# Substitutions in a minibinder against a Parcubacteria nucleotidyltransferase domain

The binder covered the helical C-terminal stretch of the target and a neighboring loop, a surface of exposed hydrophobic side chains interspersed with arginines. The target was a polymerase beta nucleotidyltransferase domain-containing protein from the Parcubacteria group, and the binder an 83-residue protein with three helices. All structures and binding effects described here were computed, and none was measured.

Target sequence: MNPCELVDFIFREYNKGISRSRGYIKYMTHPFIISPDQQAALERLEVEALILFGSYAQGIAGPMSDVDVGILLSNPHVLNDHTQKHQLYDALYDILSPVAGNAIKRLCDIDIVFLQDQSVNLQLKYHVAKYGVTLYEKDIRSLANFREYVMERYADFAPLRRAFTHAILARI

Starting binder sequence: MSKFKFPPDFSPFEVYQELENILDEILERKGIKPGSVSEEDKQKILSIMMEMVNKIAENGELSDEDFDKYVERLEKLIKEISQ

Computed backbone of the complex, before any changes:
Amino acid sequence: MNPCELVDFIFREYNKGISRSRGYIKYMTHPFIISPDQQAALERLEVEALILFGSYAQGIAGPMSDVDVGILLSNPHVLNDHTQKHQLYDALYDILSPVAGNAIKRLCDIDIVFLQDQSVNLQLKYHVAKYGVTLYEKDIRSLANFREYVMERYADFAPLRRAFTHAILARI
Amino acid sequence: MSKFKFPPDFSPFEVYQELENILDEILERKGIKPGSVSEEDKQKILSIMMEMVNKIAENGELSDEDFDKYVERLEKLIKEISQ
């Protein structure tokens, strides 16, 4: 099976849950199930939202793809303390590793991204906002607000990005 | 030159991050792997790009003359890197 056929196969298997319900797609269903105990643990860690992004969210994951998960925190100031951030990362990894293992049925790595961390640039936030699939949210307004804010900022910067890219490439 | 509208509420750090992404795109389109460029050379180029953005932020525009001067500096550095 070539890579294009594999991606198409994975995408079809991923979407079968949706099509079984009514013969039409009304809601996107994903195999990444967060149990009530796991939801309680996320709430205790003050997680505002948990968003699947990257190749699994877009239905183009290959055999070597990592599971990319974005985190929004109710109190992102913890990210300024390296020790607290590391402890939070480890706690989240322990919660999410079984979720990915159950969904993928093979050994896979999880890449956890704190979306409010200073190292996360606007283009990555845009990707999460545009292609992300909600796995958990405490308050639907918070994720909706994040998406709206990111889309607006991305649009605000786009003319400058185009001007630099086009003008410099035409010259050089 | 009023073609640029500087986006409000971007911190200097956020602008710098976006300029890094722009530089990586420019290098890739010129056939230069961004990872092959030294941090020193990358910082020189980004410093010029950030100077351009600061001029736009301060004055609301960048004159054609200033733009050409900045691009000439960028062209020189990028050609030196591509050797």

Each variant was made from, and compared with, the best design at that point, termed the incumbent.

## The helical face and its edges

V53R replaced a valine in the binder's second helix that lay against target Phe164. This form was predicted to grip the target less tightly and was set aside. No reliable pose emerged, but a long, charged side chain probably suited the hydrophobic surroundings of that ring poorly.

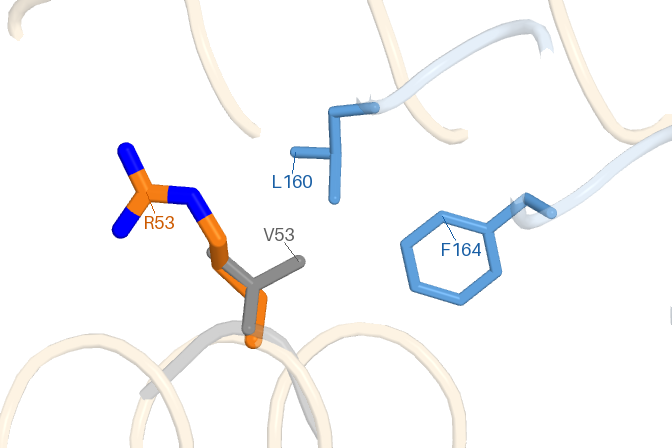
V53R near target Leu160 and Phe164, with the variant laid onto the earlier pose; the old side chain is gray, the new one orange and target residues blue. The close-ups each come from a single predicted structure, whose polar contacts are dashed; the text goes by what most predictions agree on, which may be fewer bonds.

E75D shortened a third-helix glutamate that rested on the target's last residue, Ile172. With E75D, the modelled association seemed to deteriorate. The binder's placement became uncertain. Aspartate kept the charge, so its shorter reach or lower helix propensity may have been responsible.

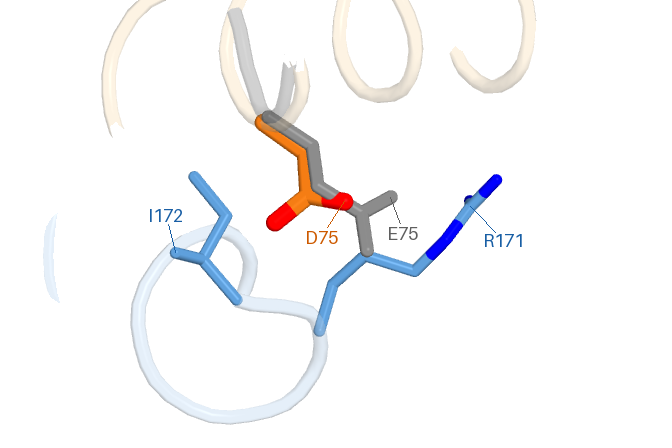
E75D near target Arg171 and Ile172, with the variant laid onto the earlier pose.

E14W put tryptophan in place of a first-helix glutamate that formed a salt bridge with target Arg153. The variant's predicted affinity probably sank far below the incumbent's. No dependable complex was obtained; losing the charge pair and adding a bulky ring could both have contributed.

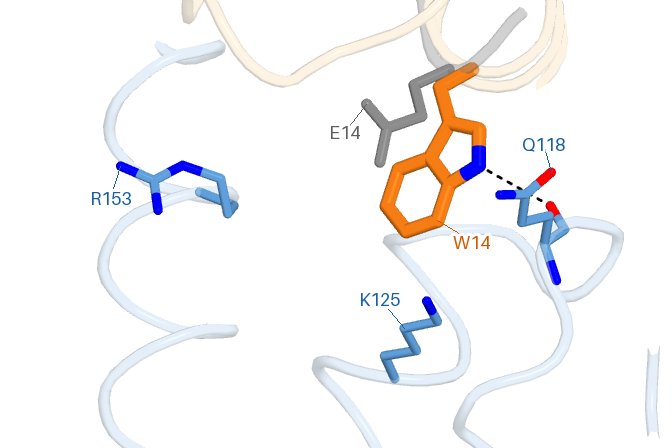
E14W with target Gln118, Lys125 and Arg153.

M52W enlarged a second-helix methionine that also touched target Phe164. The M52W form was expected to hold the target less tightly. Its position on the target was unresolved, although a rigid indole plausibly fitted badly where flexible methionine had adapted to the ring.

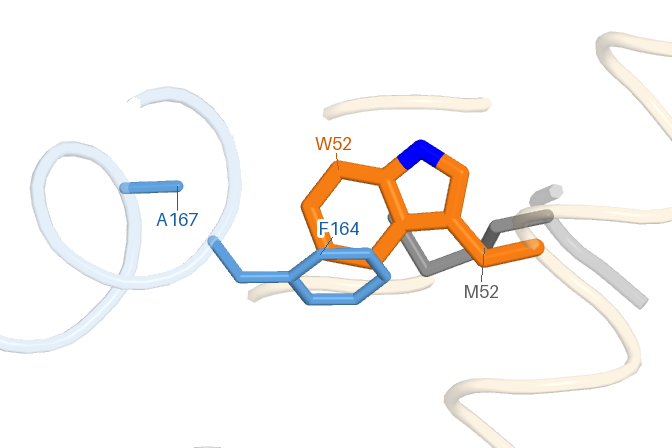
M52W beside target Phe164 and Ala167.

K30Q altered a lysine at the end of the first helix, which lay against target Leu169 and Ile172 and hydrogen-bonded to the Ile172 backbone. With K30Q, the computed association appeared to weaken, and the starting design remained the incumbent. Without a trustworthy pose, the contacts did not establish a cause.

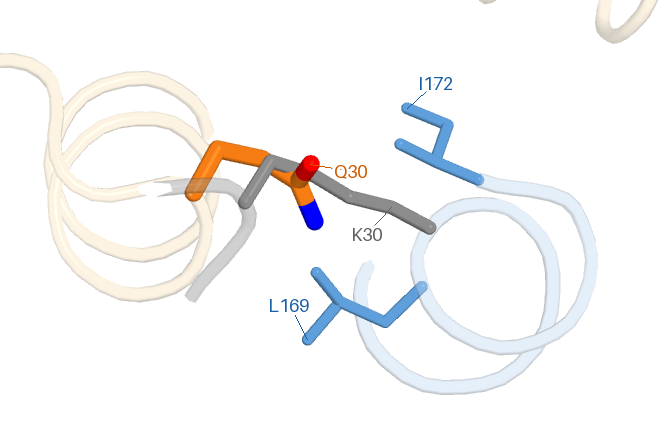
K30Q near target Leu169 and Ile172.

## The N-terminal loop and the periphery

F4M exchanged a phenylalanine in the binder's N-terminal loop that covered target Leu160 and Ala163. Predicted affinity probably rose above the incumbent's, and F4M was carried forward. Met4 kept those contacts and also reached Phe164. Binder Pro8 and Val15 gained contacts with target Asp156 and Phe157, respectively, while binder Asn21 lost its packing against target Gln123. A flexible, unbranched side chain may have let the loop settle more closely onto the hydrophobic patch.

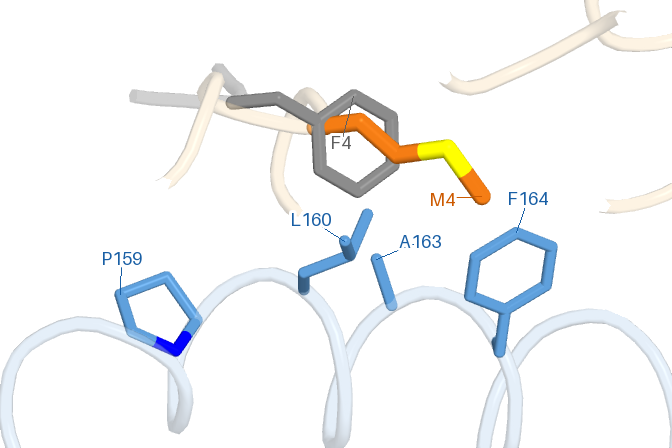
F4M with target Pro159, Leu160, Ala163 and Phe164.

K30Y introduced an aromatic ring at the binder lysine that still touched target Leu169 and Ile172. This form was predicted to grip far less tightly. It could not be placed with confidence, and the ring may have been hard to accommodate beside the target's terminus.

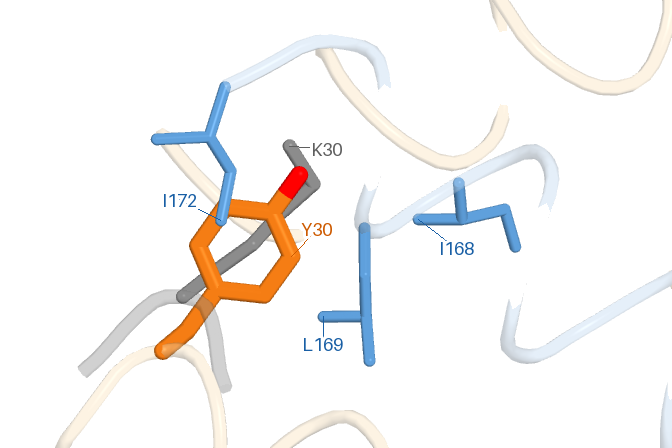
K30Y near target Ile168, Leu169 and Ile172.

R29K changed a first-helix arginine that leaned on target Leu169. With R29K, the modelled association seemed to hold, and the incumbent was retained. Lys29 made the same contact, suggesting that either aliphatic stem sufficed. Binder Asn21 regained target Gln123, while binder Lys30 lost Leu169.

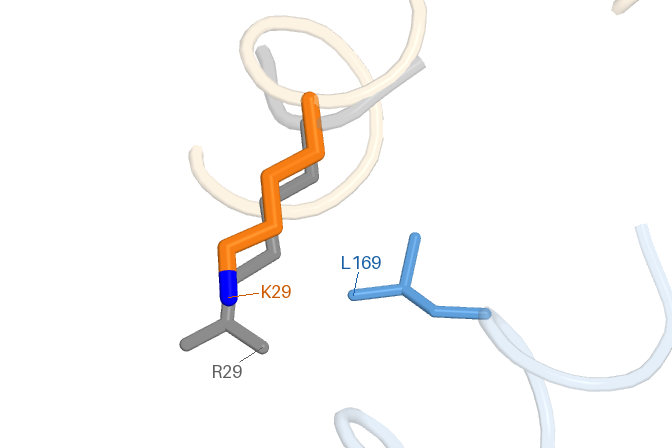
R29K beside target Leu169.

D41N neutralized a second-helix aspartate that had no persistent contact with the target. Computed affinity probably stayed level with the incumbent's, and the substitution was not kept. Asn41 likewise stayed clear of the target, which presumably made its charge unimportant.

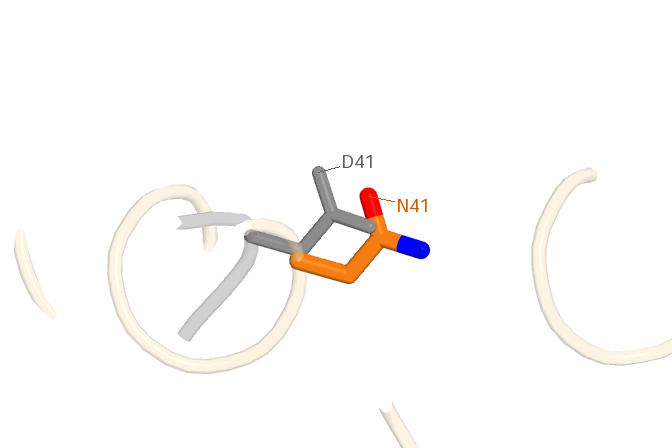
D41N, with no target residue near enough to be drawn.

F10Y added a hydroxyl to a loop phenylalanine nestled against target Leu122, Arg153 and Phe157. The F10Y form was expected to grip the target much less tightly. Tyr10 kept Arg153 and Phe157 and hydrogen-bonded to Asp156, but left Leu122. Binder Leu19 and Ile22 gained contact with target Leu160, whereas binder Met4, Pro7 and Pro8 lost target Phe164, Leu160 and Asp156, respectively. Accommodating the hydroxyl apparently displaced the loop, at a cost the new hydrogen bond did not repay.

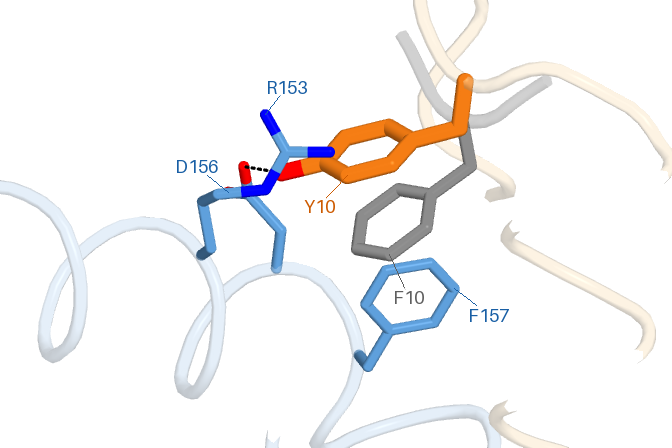
F10Y with target Arg153, Asp156 and Phe157, with the old binder laid onto the new pose.

## Along the first helix

F13Y added a hydroxyl to a binder phenylalanine that only grazed target Gln118. With F13Y, the predicted association seemed unchanged, so the incumbent stood. Tyr13 brushed Gln118 and Ser119, and binder Glu18 gained a hydrogen bond to the target's Gln123 backbone. This peripheral site probably had room for the hydroxyl.

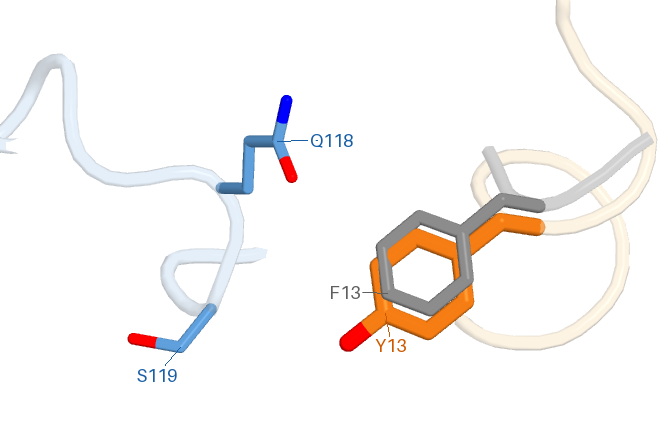
F13Y near target Gln118 and Ser119.

E25R reversed the charge of a binder glutamate at the fringe of target Arg161 and Thr165. The variant's modelled affinity probably fell far below the incumbent's. No well-defined pose was found. Repulsion from Arg161 was a plausible cause, since charges interact even without close packing.

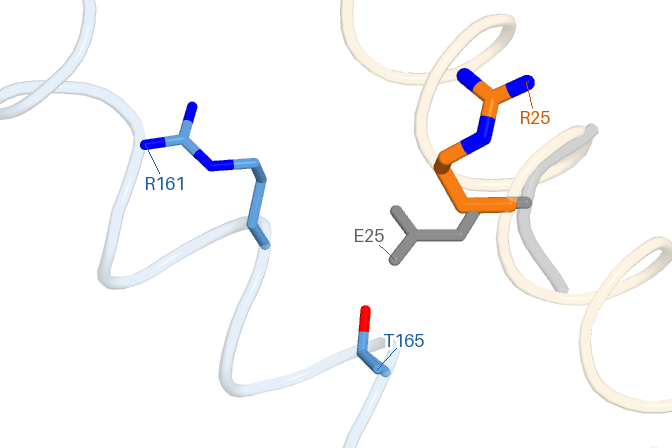
E25R near target Arg161 and Thr165.

N21S shortened a binder asparagine that lightly touched target Asn121 and Gln123. The N21S form was predicted to grip more tightly and became the incumbent, with F4M retained. Ser21 hydrogen-bonded to target Arg161, and binder Glu18 gained a hydrogen bond to target Gln123. The smaller polar side chain may have left room for these neighboring groups to pair.

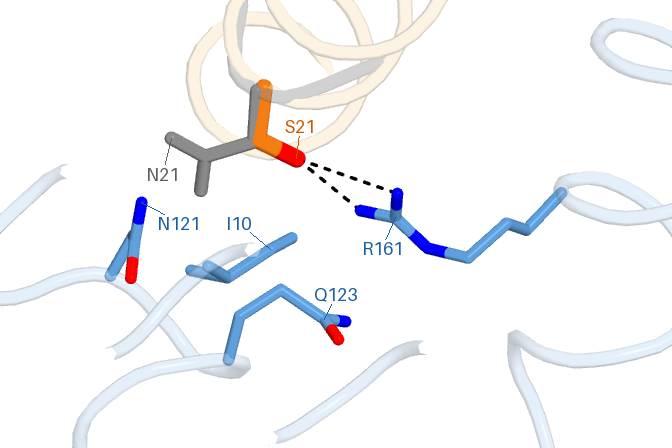
N21S with target Ile10, Asn121, Gln123 and Arg161, with the old binder laid onto the new pose.

I22D placed a charge where a binder isoleucine lay against target Arg161 and Phe164. With I22D, the computed association seemed to improve, and the substitution joined F4M and N21S. Asp22 gave up Phe164 but kept its packing on Arg161 and formed a salt bridge with it. Binder Ser21 and Glu25 lost their hydrogen bond and salt bridge, respectively, to that arginine. Binder Glu18 gained contact with target Asn121 and shifted its Gln123 hydrogen bond to the backbone, while binder Leu19 reached target Phe157. A well-placed carboxylate apparently served Arg161 better than hydrophobic contact alone.

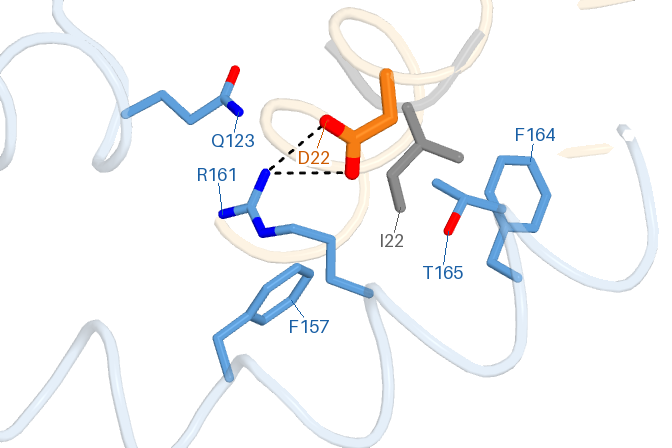
I22D with target Gln123, Phe157, Arg161, Phe164 and Thr165.

L27A truncated a binder leucine that made only marginal contact with target Ile172. Predicted affinity probably dropped far below the incumbent's. Ala27 had no lasting target contact, but so small a loss did not explain the result. The leucine may have supported the binder's own helical packing.

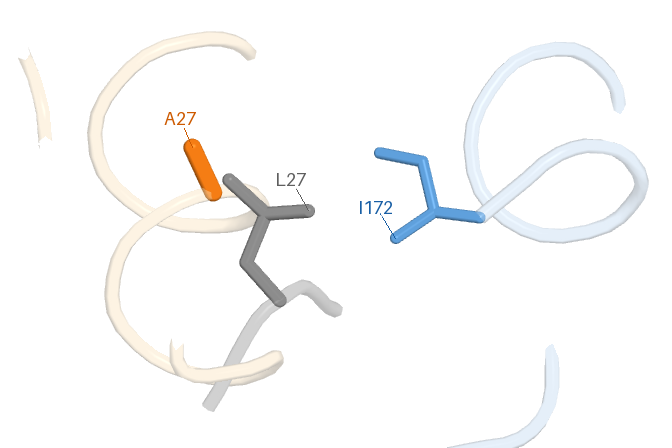
L27A near target Ile172.

K30A removed most of the binder lysine that touched target Ile172 and hydrogen-bonded to its backbone. This form was expected to grip about as tightly as the incumbent and was not adopted. Ala30 only skimmed Ile172, so the hydrogen bond appeared dispensable in this design. The setbacks with glutamine and tyrosine may therefore have reflected the side chains introduced, although both were tested in earlier backgrounds.

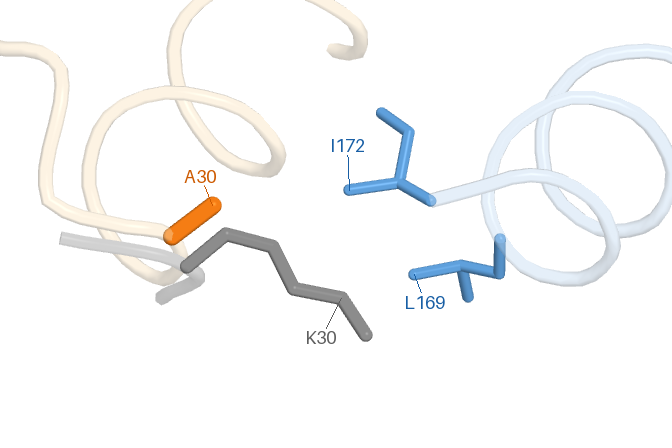
K30A near target Leu169 and Ile172.

E18G removed a binder glutamate that lay against target Asn121, Leu122 and Phe157, hydrogen-bonded to the Leu122 and Gln123 backbones, and formed a salt bridge with Arg161. With E18G, the modelled association seemed to deteriorate sharply. No credible pose remained. Glycine could supply none of those side-chain interactions and may also have destabilized the helix.

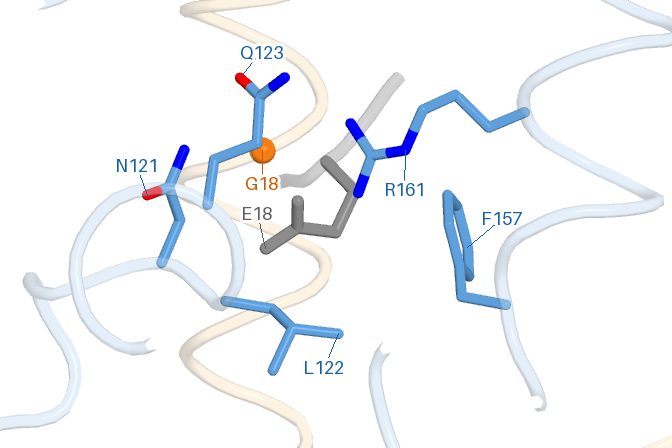
E18G with target Asn121, Leu122, Gln123, Phe157 and Arg161, with the variant laid onto the earlier pose.

## The complete interface

The best design overall carried F4M, N21S and I22D. It was predicted to bind far better than the starting design, with a confidently modelled interface.

Final binder sequence: MSKMKFPPDFSPFEVYQELESDLDEILERKGIKPGSVSEEDKQKILSIMMEMVNKIAENGELSDEDFDKYVERLEKLIKEISQ

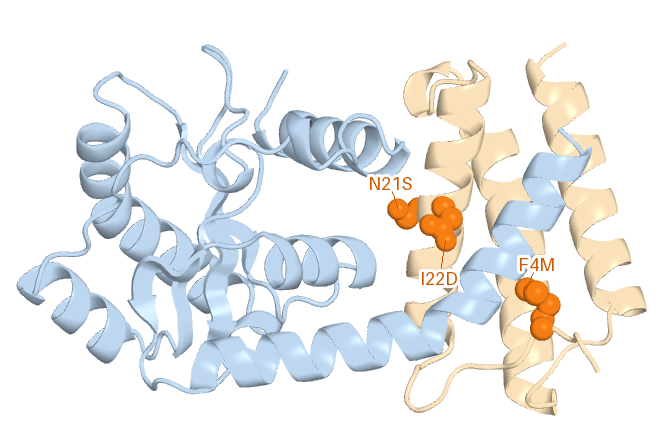
The final complex, with the target pale blue, the binder pale orange and side chains that differ from the start as orange spheres.

The predictions favored hydrophobic cover for the target's exposed nonpolar residues. Target Phe164 was surrounded by binder Leu19, Leu23, Met49, Met52, Phe67 and Leu74, while binder Ile26 covered target Ile168, Leu169 and Ile172. In the binder's loop, flexible methionine was preferred at position 4, over target Leu160 and Ala163, and phenylalanine at position 10, against target Leu122 and Phe157.

The models also favored acidic partners for the target's arginines: binder Glu14 for Arg153, Glu18 and Asp22 for Arg161, and Asp68 and Glu75 for Arg171. Glu18 additionally tied the binder to the target backbone at Leu122 and Gln123. Beside it, a small polar residue suited position 21, where serine ultimately hydrogen-bonded to target Asn121.

Binder positions 13, 29 and 41 tolerated conservative changes, and position 30 accepted alanine. The predictions disfavored arginine at 25 or 53, tryptophan at 14 or 52, a hydroxyl on the ring at 10, glutamine or tyrosine at 30, and shortening Glu18, Leu27 or Glu75.